Computed mutations in an antibody Fv against HxlR

The target was the HTH-type transcriptional activator HxlR, possibly one domain of it: MRVCSEGFDEAFIDENRDMYAISFTQYILSGRWKHFILWYLREGPRRYSDIKKYLGGLSQGSLTKQLRELEQDGVIQREVYPEVPPRVEYSLTDRGKKLLPILEKMEAFGREYGG
The starting design was an antibody Fv with heavy chain HC and light chain LC, each numbered sequentially: VH: EVQLVQSGAEVKKPGASVKVSCKASGYIFPNFAMYWVRQAPGQGLEWIGEINLLLDRINFNEKFKSRATLTVDTSTSTAYLELSSLRSEDTAVYYCARDVDYDYWGQGTLVTVSS VL: DIQMTQSPSSLSASVGDRVTITCKASQNIEEFLAWFQQKPGKAPKGLIRSVDSLDSGVPSRFSGSGSGTDFTLTISSLQPEDFATYYCQQEFIVPWTFGQGTKVEIK

Modelled complex:
């Protein structure tokens, strides 16, 4: 959450707490594919290869980098299932699940005004 | 400026315990995980474990799980690694590093275990 | 545990040389591979994340490539400050294992 400390002093942040809170949420969702990843994970855990395939018809960004940023922000987590070879999956955290209603509101706006 | 400052060198006997501190500054301490890594003389790097307050999660390399304890004191922005039942092969430099991307490292703490 | 094997263990090179270091994983780690630089008596420093993403402040002479099990760090024109030990690390499955290191020395 260091984005709001760059370019703003503490007094400006204190006077604009509602915009700072909005900016915090926007920062978590910043990146070309993060909302797609979060939405895809709403139905349960997914493998890296499944996420990569899901995004493969779209322009690229480093998927690993965006997954790492989402994990760093505490909205997704890795889970390891003990099988041979081990299966690694990504899933939403409790914090990450709280972003889903926000994405639903974004969808509703887009359907109404995006054409 | 982000800084991680570790406690000084320690000399211990086999069977004793050591507690290494890592004082953080320049960032919001609970928002980032702390990783612990060691390096035996003339050898490579070995990951010990991580503590993540954001996810309420502590992970260990299984090799250390029975002997290692990771804690934090948020009031002083300090992370701690405690390693018990020390053996001569635990002689190493112990590092703290910030988060999954290891973007900042402490200066290292030499722990020497000798009879 | 995933074993990470670096080649070579050491090399000698001159300023201006192109240096290539390889890292092989014992199983598929997809693109979860990082590179670190360590100078004597100092903490390691991150160089590259996610195979090919340079960390902040890292010169463009450093580059990474690979996927799956075979990865490469390249220094296109070695500089005096690049004489160090280099480590790869897998970030796929706990424990996050490091390679044994590659020492780059002055010829």
């Amino acid at each position: 959450m260091r984005v709001c400390s760059e370019g703003f002093d503490e007094a400006f942040i204190d006077e604009n707490r509602d915009m700072y809170a909005i900016s915090f949420t926007q920062y978590i969702l910043s990146g070309r594919w993060k909302h797609f990843i979060l939405w895809y994970l709403r139905e349960g855990p997914r493998r890296y290869s499944d996420i990569k395939k899901y995004l493969g018809g779209l322009s690229q960004g480093s998927l690993t980098k965006q997954l790492r940023e989402l994990e760093q922000d505490g909205v997704i987590q890795r889970e390891v299932y003990p099988e041979v070879p081990p299966r690694v999956e990504y899933s939403l955290t409790d914090r990450g699940k709280k972003l889903l209603p926000i994405l639903e509101k974004m969808e509703a706006f887009g359907r109404e005004y995006g054409g | 400026e982000v800084q991680l400052v570790q406690s000084g060198a320690e000399v211990k006997k086999p069977g004793a315990s050591v507690k290494v501190s890592c004082k953080a500054s320049g960032y919001i301490f609970p928002n980032f995980a702390m990783y612990w890594v060691r390096q035996a003389p003339g050898q490579g790097l070995e990951w010990i474990g991580e503590i993540n307050l954001l996810l309420d999660r502590i992970n260990f390399n299984e090799k250390f799980k029975s002997r290692a304890t990771l804690t934090v004191d948020t009031s002083t922005s300090t992370a701690y690694l405690e390693l018990s039942s020390l053996r001569s092969e635990d002689t190493a430099v112990y590092y703290c590093a910030r988060d999954v991307d290891y973007d900042y490292w402490g200066q290292g703490t030499l722990v020497t275990v000798s009879s | 545990d995933i074993q990470m094997t670096q080649s070579p263990s050491s090399l000698s090179a001159s300023v201006g040389d192109r240096v290539t270091i390889t890292c092989k994983a014992s199983q598929n780690i997809e693109e979860f591979l990082a590179w670190f630089q360590q100078k004597p008596g100092k903490a390691p420093k991150g160089l590259i994340r996610s195979v090919d993403s340079l960390d902040s402040g890292v010169p463009s002479r450093f580059s990474g490539s690979g996927s799956g099990t075979d990865f490469t760090l390249t220094i296109s024109s070695l500089q005096p400050e690049d004489f160090a030990t280099y480590y790869c690390q897998q970030e796929f499955i706990v424990p996050w294992t490091f390679g044994q290191g590659t020492k780059v020395e002055i010829k």
No binding measurement backs anything below: the structures and the binding outcomes alike are computer predictions.

The first candidate carried serine in place of Glu30 on LC, in CDR-L1. Predicted binding went down against the starting design, which therefore remained the working design. Glu30 had rested against target Tyr48. The model could not place Ser30 with confidence, so its new contacts cannot be read. A likely reason for the loss is that serine is smaller and uncharged, offering Tyr48 less surface.

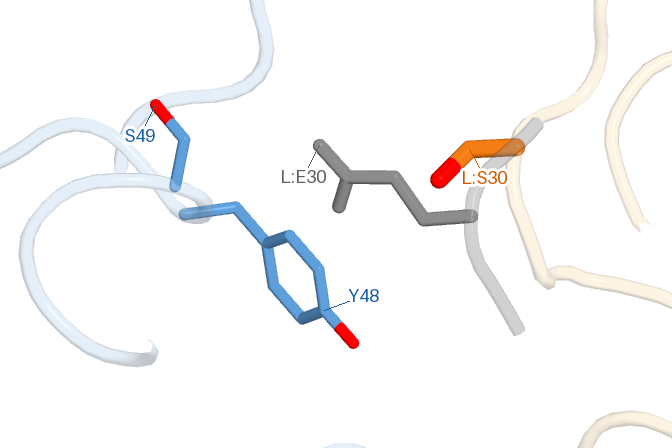
Serine in place of LC Glu30, with the old side chain gray, the new one orange, and target Tyr48 and Ser49 in blue. Each close-up shows one of several predicted models, with close polar atoms joined by dashes; the text counts only contacts that most of the models share.

The next candidate paired asparagine in place of Leu54 on HC (CDR-H2) with glutamine in place of Arg49 on LC (framework). Together they were expected to improve binding, and both were carried into a new working design. Leu54 had only lain against target Asp73. Asn54 kept that contact and added a side-chain hydrogen bond to the backbone of target Gln72. On LC, Arg49 had sat near target Arg68, positive beside positive, while Gln49 made only slight contact with target Lys65. A polar side chain probably suits the Gln72 and Asp73 edge better than leucine, but the two mutations were not separated.

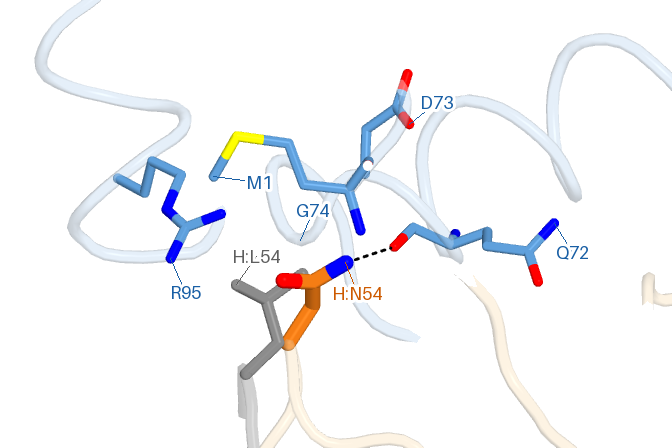
Asparagine in place of HC Leu54, near target Met1, Gln72, Asp73, Gly74 and Arg95.

Three LC mutations then came together: tyrosine in place of Phe32 (CDR-L1), glycine in place of Ser50 (CDR-L2) and aspartate in place of Glu91 (CDR-L3). Basically, the trio pushed predicted binding sharply downward, and the working design stayed as it was. Phe32 had nestled among target Tyr48, Thr64 and Tyr90. Ser50 had touched target Ser62 and hydrogen-bonded to Thr64 and to the backbone of Lys65. Glu91 had formed a salt bridge with target Arg68, and its backbone had bonded to Arg78. None of the replacements was placed confidently. Glycine has no side chain with which to replace serine's hydrogen bonds, which may be part of the cost, but the blame cannot be divided.

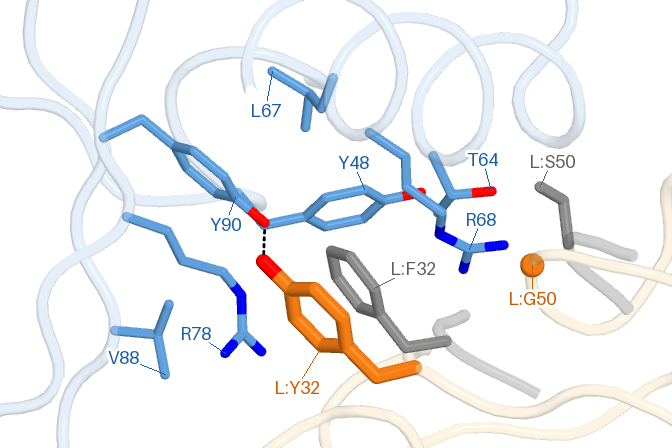
Tyrosine in place of LC Phe32 and glycine in place of LC Ser50, with target Tyr48, Thr64, Leu67, Arg68, Arg78, Val88 and Tyr90.

Here two HC mutations were examined: leucine in place of Tyr27 (CDR-H1) and phenylalanine in place of Leu55 (CDR-H2). Predicted binding was diminished by the pair, and neither was kept. Tyr27 had no steady partner on the target, whereas Leu27 reached target Val3. Leu55 had rested on target Glu71 and Gly74; Phe55 kept Gly74 but exchanged Glu71 for Asp73. Contacts were traded rather than plainly lost, so they do not explain the decline.

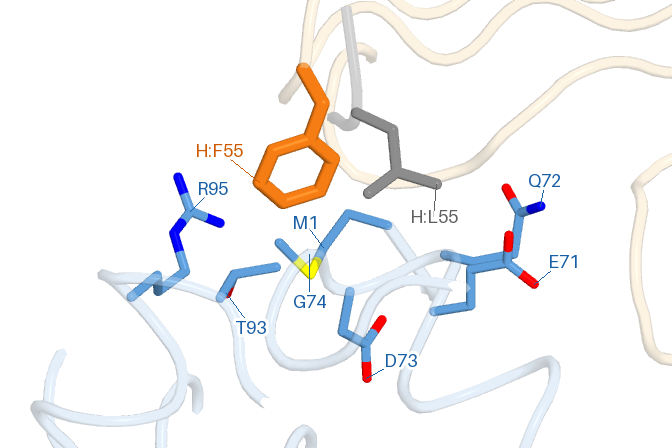
Phenylalanine in place of HC Leu55, near target Met1, Glu71, Gln72, Asp73, Gly74, Thr93 and Arg95.

The binder bearing lysine in place of Ser50 on LC was predicted to fall far short of the working design, which was left unchanged. This was the CDR-L2 serine that touched target Ser62 and hydrogen-bonded to Thr64 and the backbone of Lys65. Lys50 had no confident placement. Lysine is long and positively charged, probably a poor match for a place beside target Lys65. Glycine had also appeared in a losing combination here, so a small side chain that can still hydrogen-bond looks like the safer reading.

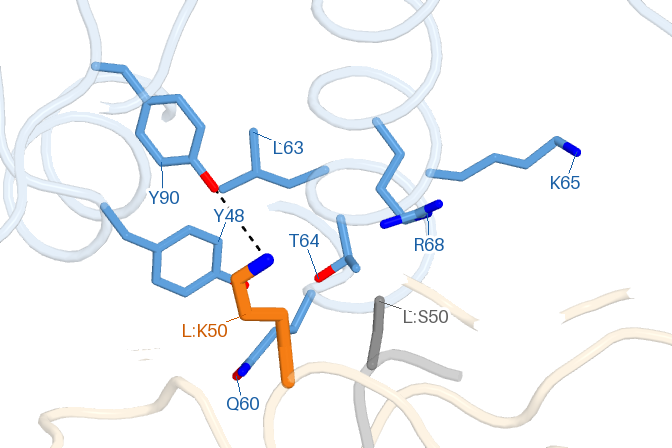
Lysine in place of LC Ser50, near target Tyr48, Gln60, Leu63, Thr64, Lys65, Arg68 and Tyr90.

The next candidate placed tyrosine in place of Ala33 on HC, in CDR-H1. Predicted binding was up against the working design, so Tyr33 was carried forward. Ala33 had met target Gln72 through a backbone hydrogen bond; Tyr33 instead laid its side chain against that residue. Nearby, HC Asn52 gained a hydrogen bond to the backbone of target Glu71, and Asn54 gained one to Arg95. In exchange, HC Arg57 lost its salt bridge with Glu71. The larger aromatic side chain probably covers Gln72 better than alanine could.

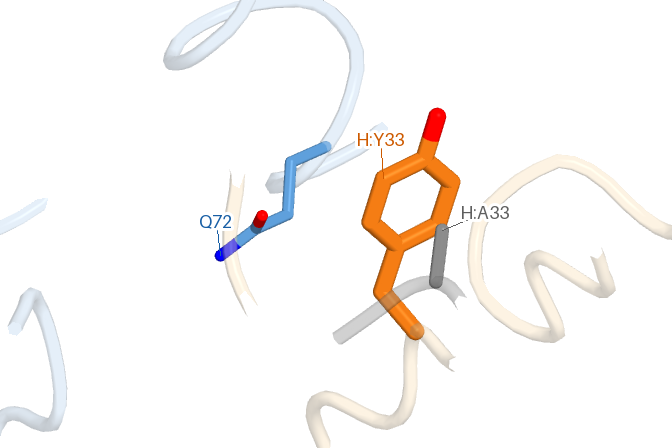
Tyrosine in place of HC Ala33, beside target Gln72.

Serine in place of Asp101 on HC, in CDR-H3, was expected to improve binding, and it joined the working design. The local contacts do not show why. Asp101 had hydrogen-bonded to the backbone of target Met1, while Ser101 held no steady contact, and HC Val2 and Tyr104 also let go of Met1. The gains lay elsewhere: HC Tyr35 hydrogen-bonded to target Arg68, the backbone of HC Tyr33 bonded to Gln72, and the backbone of LC Glu91 bonded to Arg78. Perhaps these outweighed a dispensable hold on Met1.

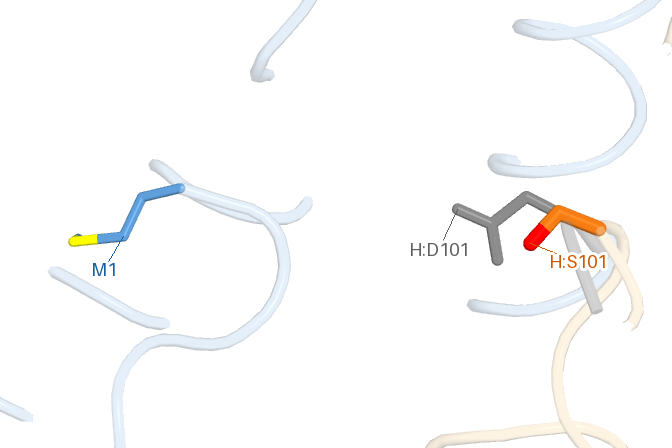
Serine in place of HC Asp101, near target Met1.

Another triple followed: on HC, tyrosine in place of Phe29 and alanine in place of Met34, both in CDR-H1; on LC, arginine in place of Gln49, restoring the starting residue. Basically, the set pushed predicted binding upward, and all of it was carried forward. Phe29 had no steady contact. Tyr29 settled against target Tyr20, Phe24 and Tyr27 and hydrogen-bonded to the backbone of Tyr20 and Phe24. HC Ile28 also gained contact with target Cys4 and a backbone hydrogen bond to Tyr20. Position 34 touched nothing steadily before or after. Arg49 lay along target Lys65, again near the positive charge of Arg68. Tyrosine's ring and hydroxyl offer the most visible explanation, though no single mutation was isolated.

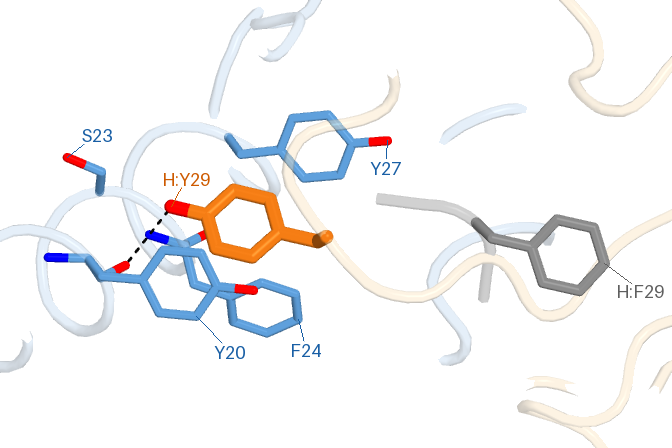
Tyrosine in place of HC Phe29, with the old binder laid onto the new pose and target Tyr20, Ser23, Phe24 and Tyr27 shown.

Here threonine in place of Tyr27 (CDR-H1) and proline in place of Leu55 (CDR-H2), both on HC, were examined. Predicted binding was greatly diminished by them, and the working design stood. Tyr27 had only grazed target Ser5; Thr27 rested on it and formed a backbone hydrogen bond. Pro55 kept Leu55's contact with target Gly74 but lost the one with Glu71. Next door, HC Ile28 came away from target Cys4 and Tyr20, and Tyr29 also left Tyr20. The weakened hold on Tyr20 may account for part of the loss, but which mutation caused it is unresolved.

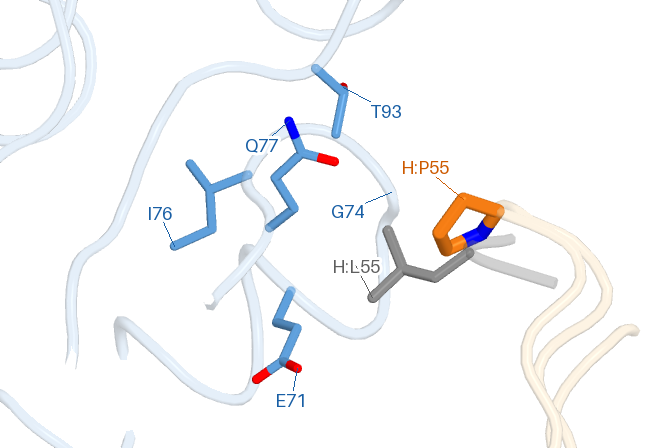
Proline in place of HC Leu55, near target Glu71, Gly74, Ile76, Gln77 and Thr93.

The binder bearing glutamate in place of Leu53 on HC (CDR-H2) and methionine in place of Phe32 on LC (CDR-L1) was predicted to do far worse than the working design, so neither was adopted. Position 53 had no steady contact with either residue. Phe32 had lain against target Tyr48, Thr64 and Tyr90, of which Met32 kept only Tyr48. The whole binder shifted, and HC Ile28 lost target Cys4 and Tyr20. Glutamate adds negative charge to a loop whose neighboring residues face target Glu71 and Asp73, so repulsion is possible, but the pair leaves this open.

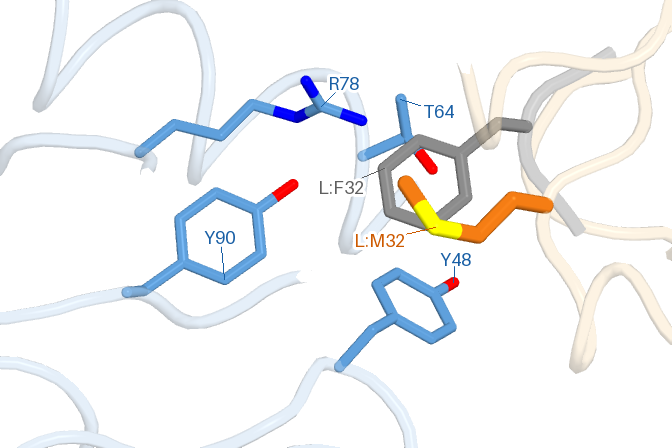
Methionine in place of LC Phe32, in the candidate with HC Glu53, near target Tyr48, Thr64, Arg78 and Tyr90.

Next came proline in place of Asn31 on HC (CDR-H1), again with methionine in place of Phe32 on LC. Predicted binding was flat against the working design, and neither mutation was carried forward. Position 31 had no steady contact before or after. Met32 again kept only target Tyr48. LC Glu31 lost its hydrogen bond to Tyr48, while LC Ser50 gained one to Ser62 and LC Glu91 came to rest on Thr64. These small exchanges may have canceled out.

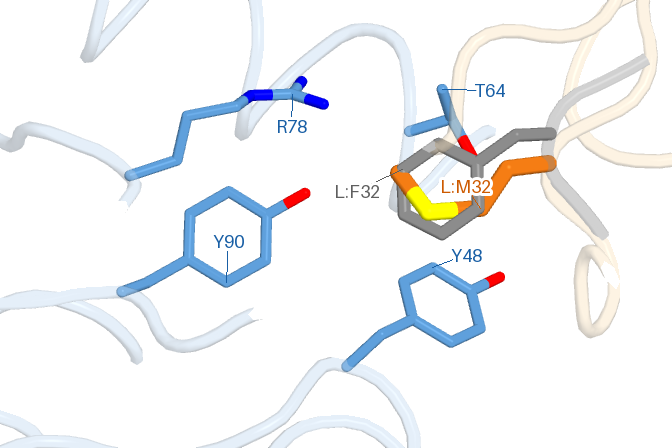
Methionine in place of LC Phe32, in the candidate with HC Pro31, near target Tyr48, Thr64, Arg78 and Tyr90.

Two neighbors in CDR-H1 of HC were then changed: tyrosine in place of Ile28 and valine in place of Tyr29. The pair was expected to weaken binding severely, and the working design was retained. Ile28 had rested among target Cys4, Ser5, Phe8 and Tyr20, with a backbone hydrogen bond to Tyr20; Tyr28 touched only Ile13. Val29 had no steady contact, losing everything Tyr29 had held at Tyr20, Phe24 and Tyr27. The binder shifted, and HC Tyr33 lost its hydrogen bond to target Arg68. Valine has neither ring nor hydroxyl, a probable part of the loss, though the two changes cannot be told apart.

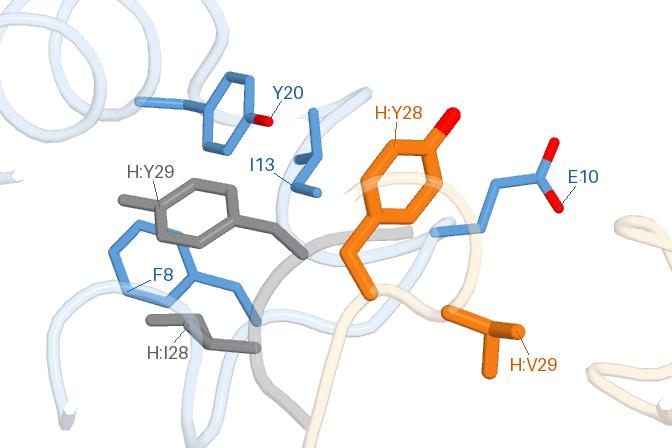
Tyrosine in place of HC Ile28 and valine in place of HC Tyr29, with the old binder laid onto the new pose and target Phe8, Glu10, Ile13 and Tyr20 shown.

Methionine in place of Phe32 on LC was now tried alone. Basically, it pushed predicted binding nowhere, and phenylalanine stayed. Contact with target Thr64 and Tyr90 was lost, as was the hydrogen bond from LC Glu31 to Tyr48. LC Gln27 gained contact with target Pro86, and LC Ser50 bonded to Ser62. Methionine is also nonpolar, which may be why it was tolerated. By itself, then, it does not account for the large loss seen alongside HC Glu53.

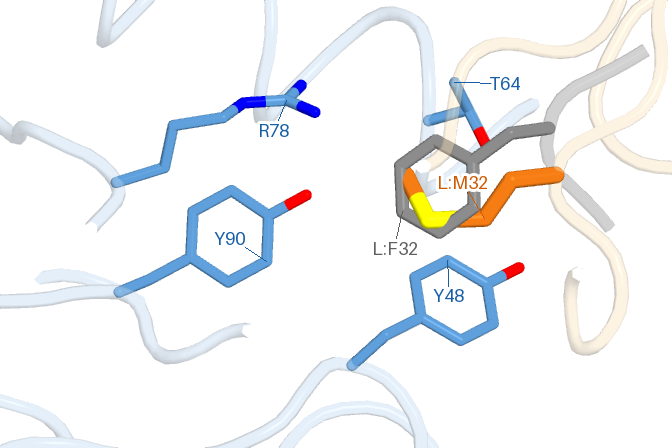
Methionine in place of LC Phe32 as a single mutation, near target Tyr48, Thr64, Arg78 and Tyr90.

Here glutamate in place of Leu53 (CDR-H2) and phenylalanine in place of Tyr102 (CDR-H3), both on HC, were examined with methionine in place of Phe32 on LC. Predicted binding was greatly diminished by the set, and none was kept. Tyr102 had hydrogen-bonded to target Arg68; Phe102, lacking the hydroxyl, had no steady contact. The binder shifted again, and HC Ile28 and Tyr29 came away from target Tyr20. With Met32 neutral alone, suspicion falls on Glu53, Phe102 or their combination.

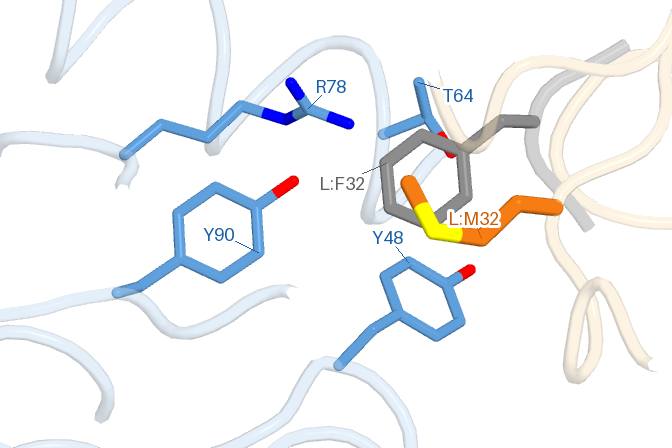
Methionine in place of LC Phe32, in the candidate with HC Glu53 and Phe102, near target Tyr48, Thr64, Arg78 and Tyr90.

The binder bearing only proline in place of Asn31 on HC was predicted to perform like the working design, and asparagine was kept. Neither residue had a steady contact at this CDR-H1 position. The one visible change was that HC Asn52 lost its hydrogen bond to the backbone of target Gln72, apparently at little cost.

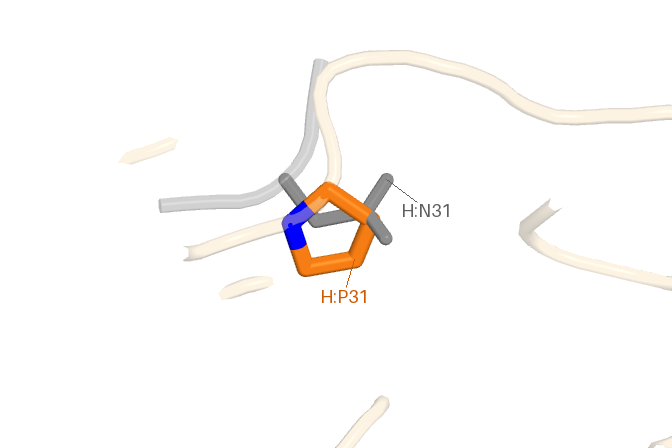
Proline in place of HC Asn31, where no target residue is close enough to be drawn.

That closed the series. The overall best was the design that first gained HC Tyr29, predicted to bind far better than the start. It carries Tyr29, Tyr33, Ala34, Asn54 and Ser101 on HC, while LC is back to its starting sequence: VH: EVQLVQSGAEVKKPGASVKVSCKASGYIYPNFYAYWVRQAPGQGLEWIGEINLNLDRINFNEKFKSRATLTVDTSTSTAYLELSSLRSEDTAVYYCARDVSYDYWGQGTLVTVSS VL: DIQMTQSPSSLSASVGDRVTITCKASQNIEEFLAWFQQKPGKAPKGLIRSVDSLDSGVPSRFSGSGSGTDFTLTISSLQPEDFATYYCQQEFIVPWTFGQGTKVEIK

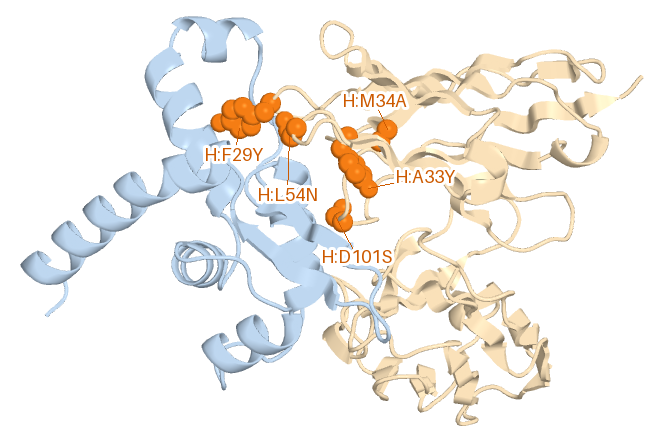
The whole final complex, with the target pale blue, the binder pale orange, and the side chains that differ from the start as orange spheres.

What do the predictions favor against this target? On HC, CDR-H1 should offer a nonpolar residue at 28 and tyrosine at 29 to the patch around target Tyr20 and Phe24; the candidate that changed both fell sharply. Tyrosine at 33 suits Gln72 and Arg68. In CDR-H2, asparagine at 54 fits the Gln72 and Asp73 edge, and leucine at 55 is the safer choice, since phenylalanine and proline appeared only in losing pairs. Target Arg68 is held by HC Glu50, Tyr33 and Tyr102 and by LC Glu91, so acids and tyrosine hydroxyls belong around it.

On LC, Glu30 and Glu31 serve target Tyr48 and Lys52, and serine at 30 was predicted to cost binding. Position 32 accepts phenylalanine or methionine, while Ser50 should stay small and able to hydrogen-bond. Best avoided are lysine at LC 50 and, with less certainty, glutamate at HC 53. HC 31 appears free to vary, and the grip of HC Asp101 on target Met1 seems expendable.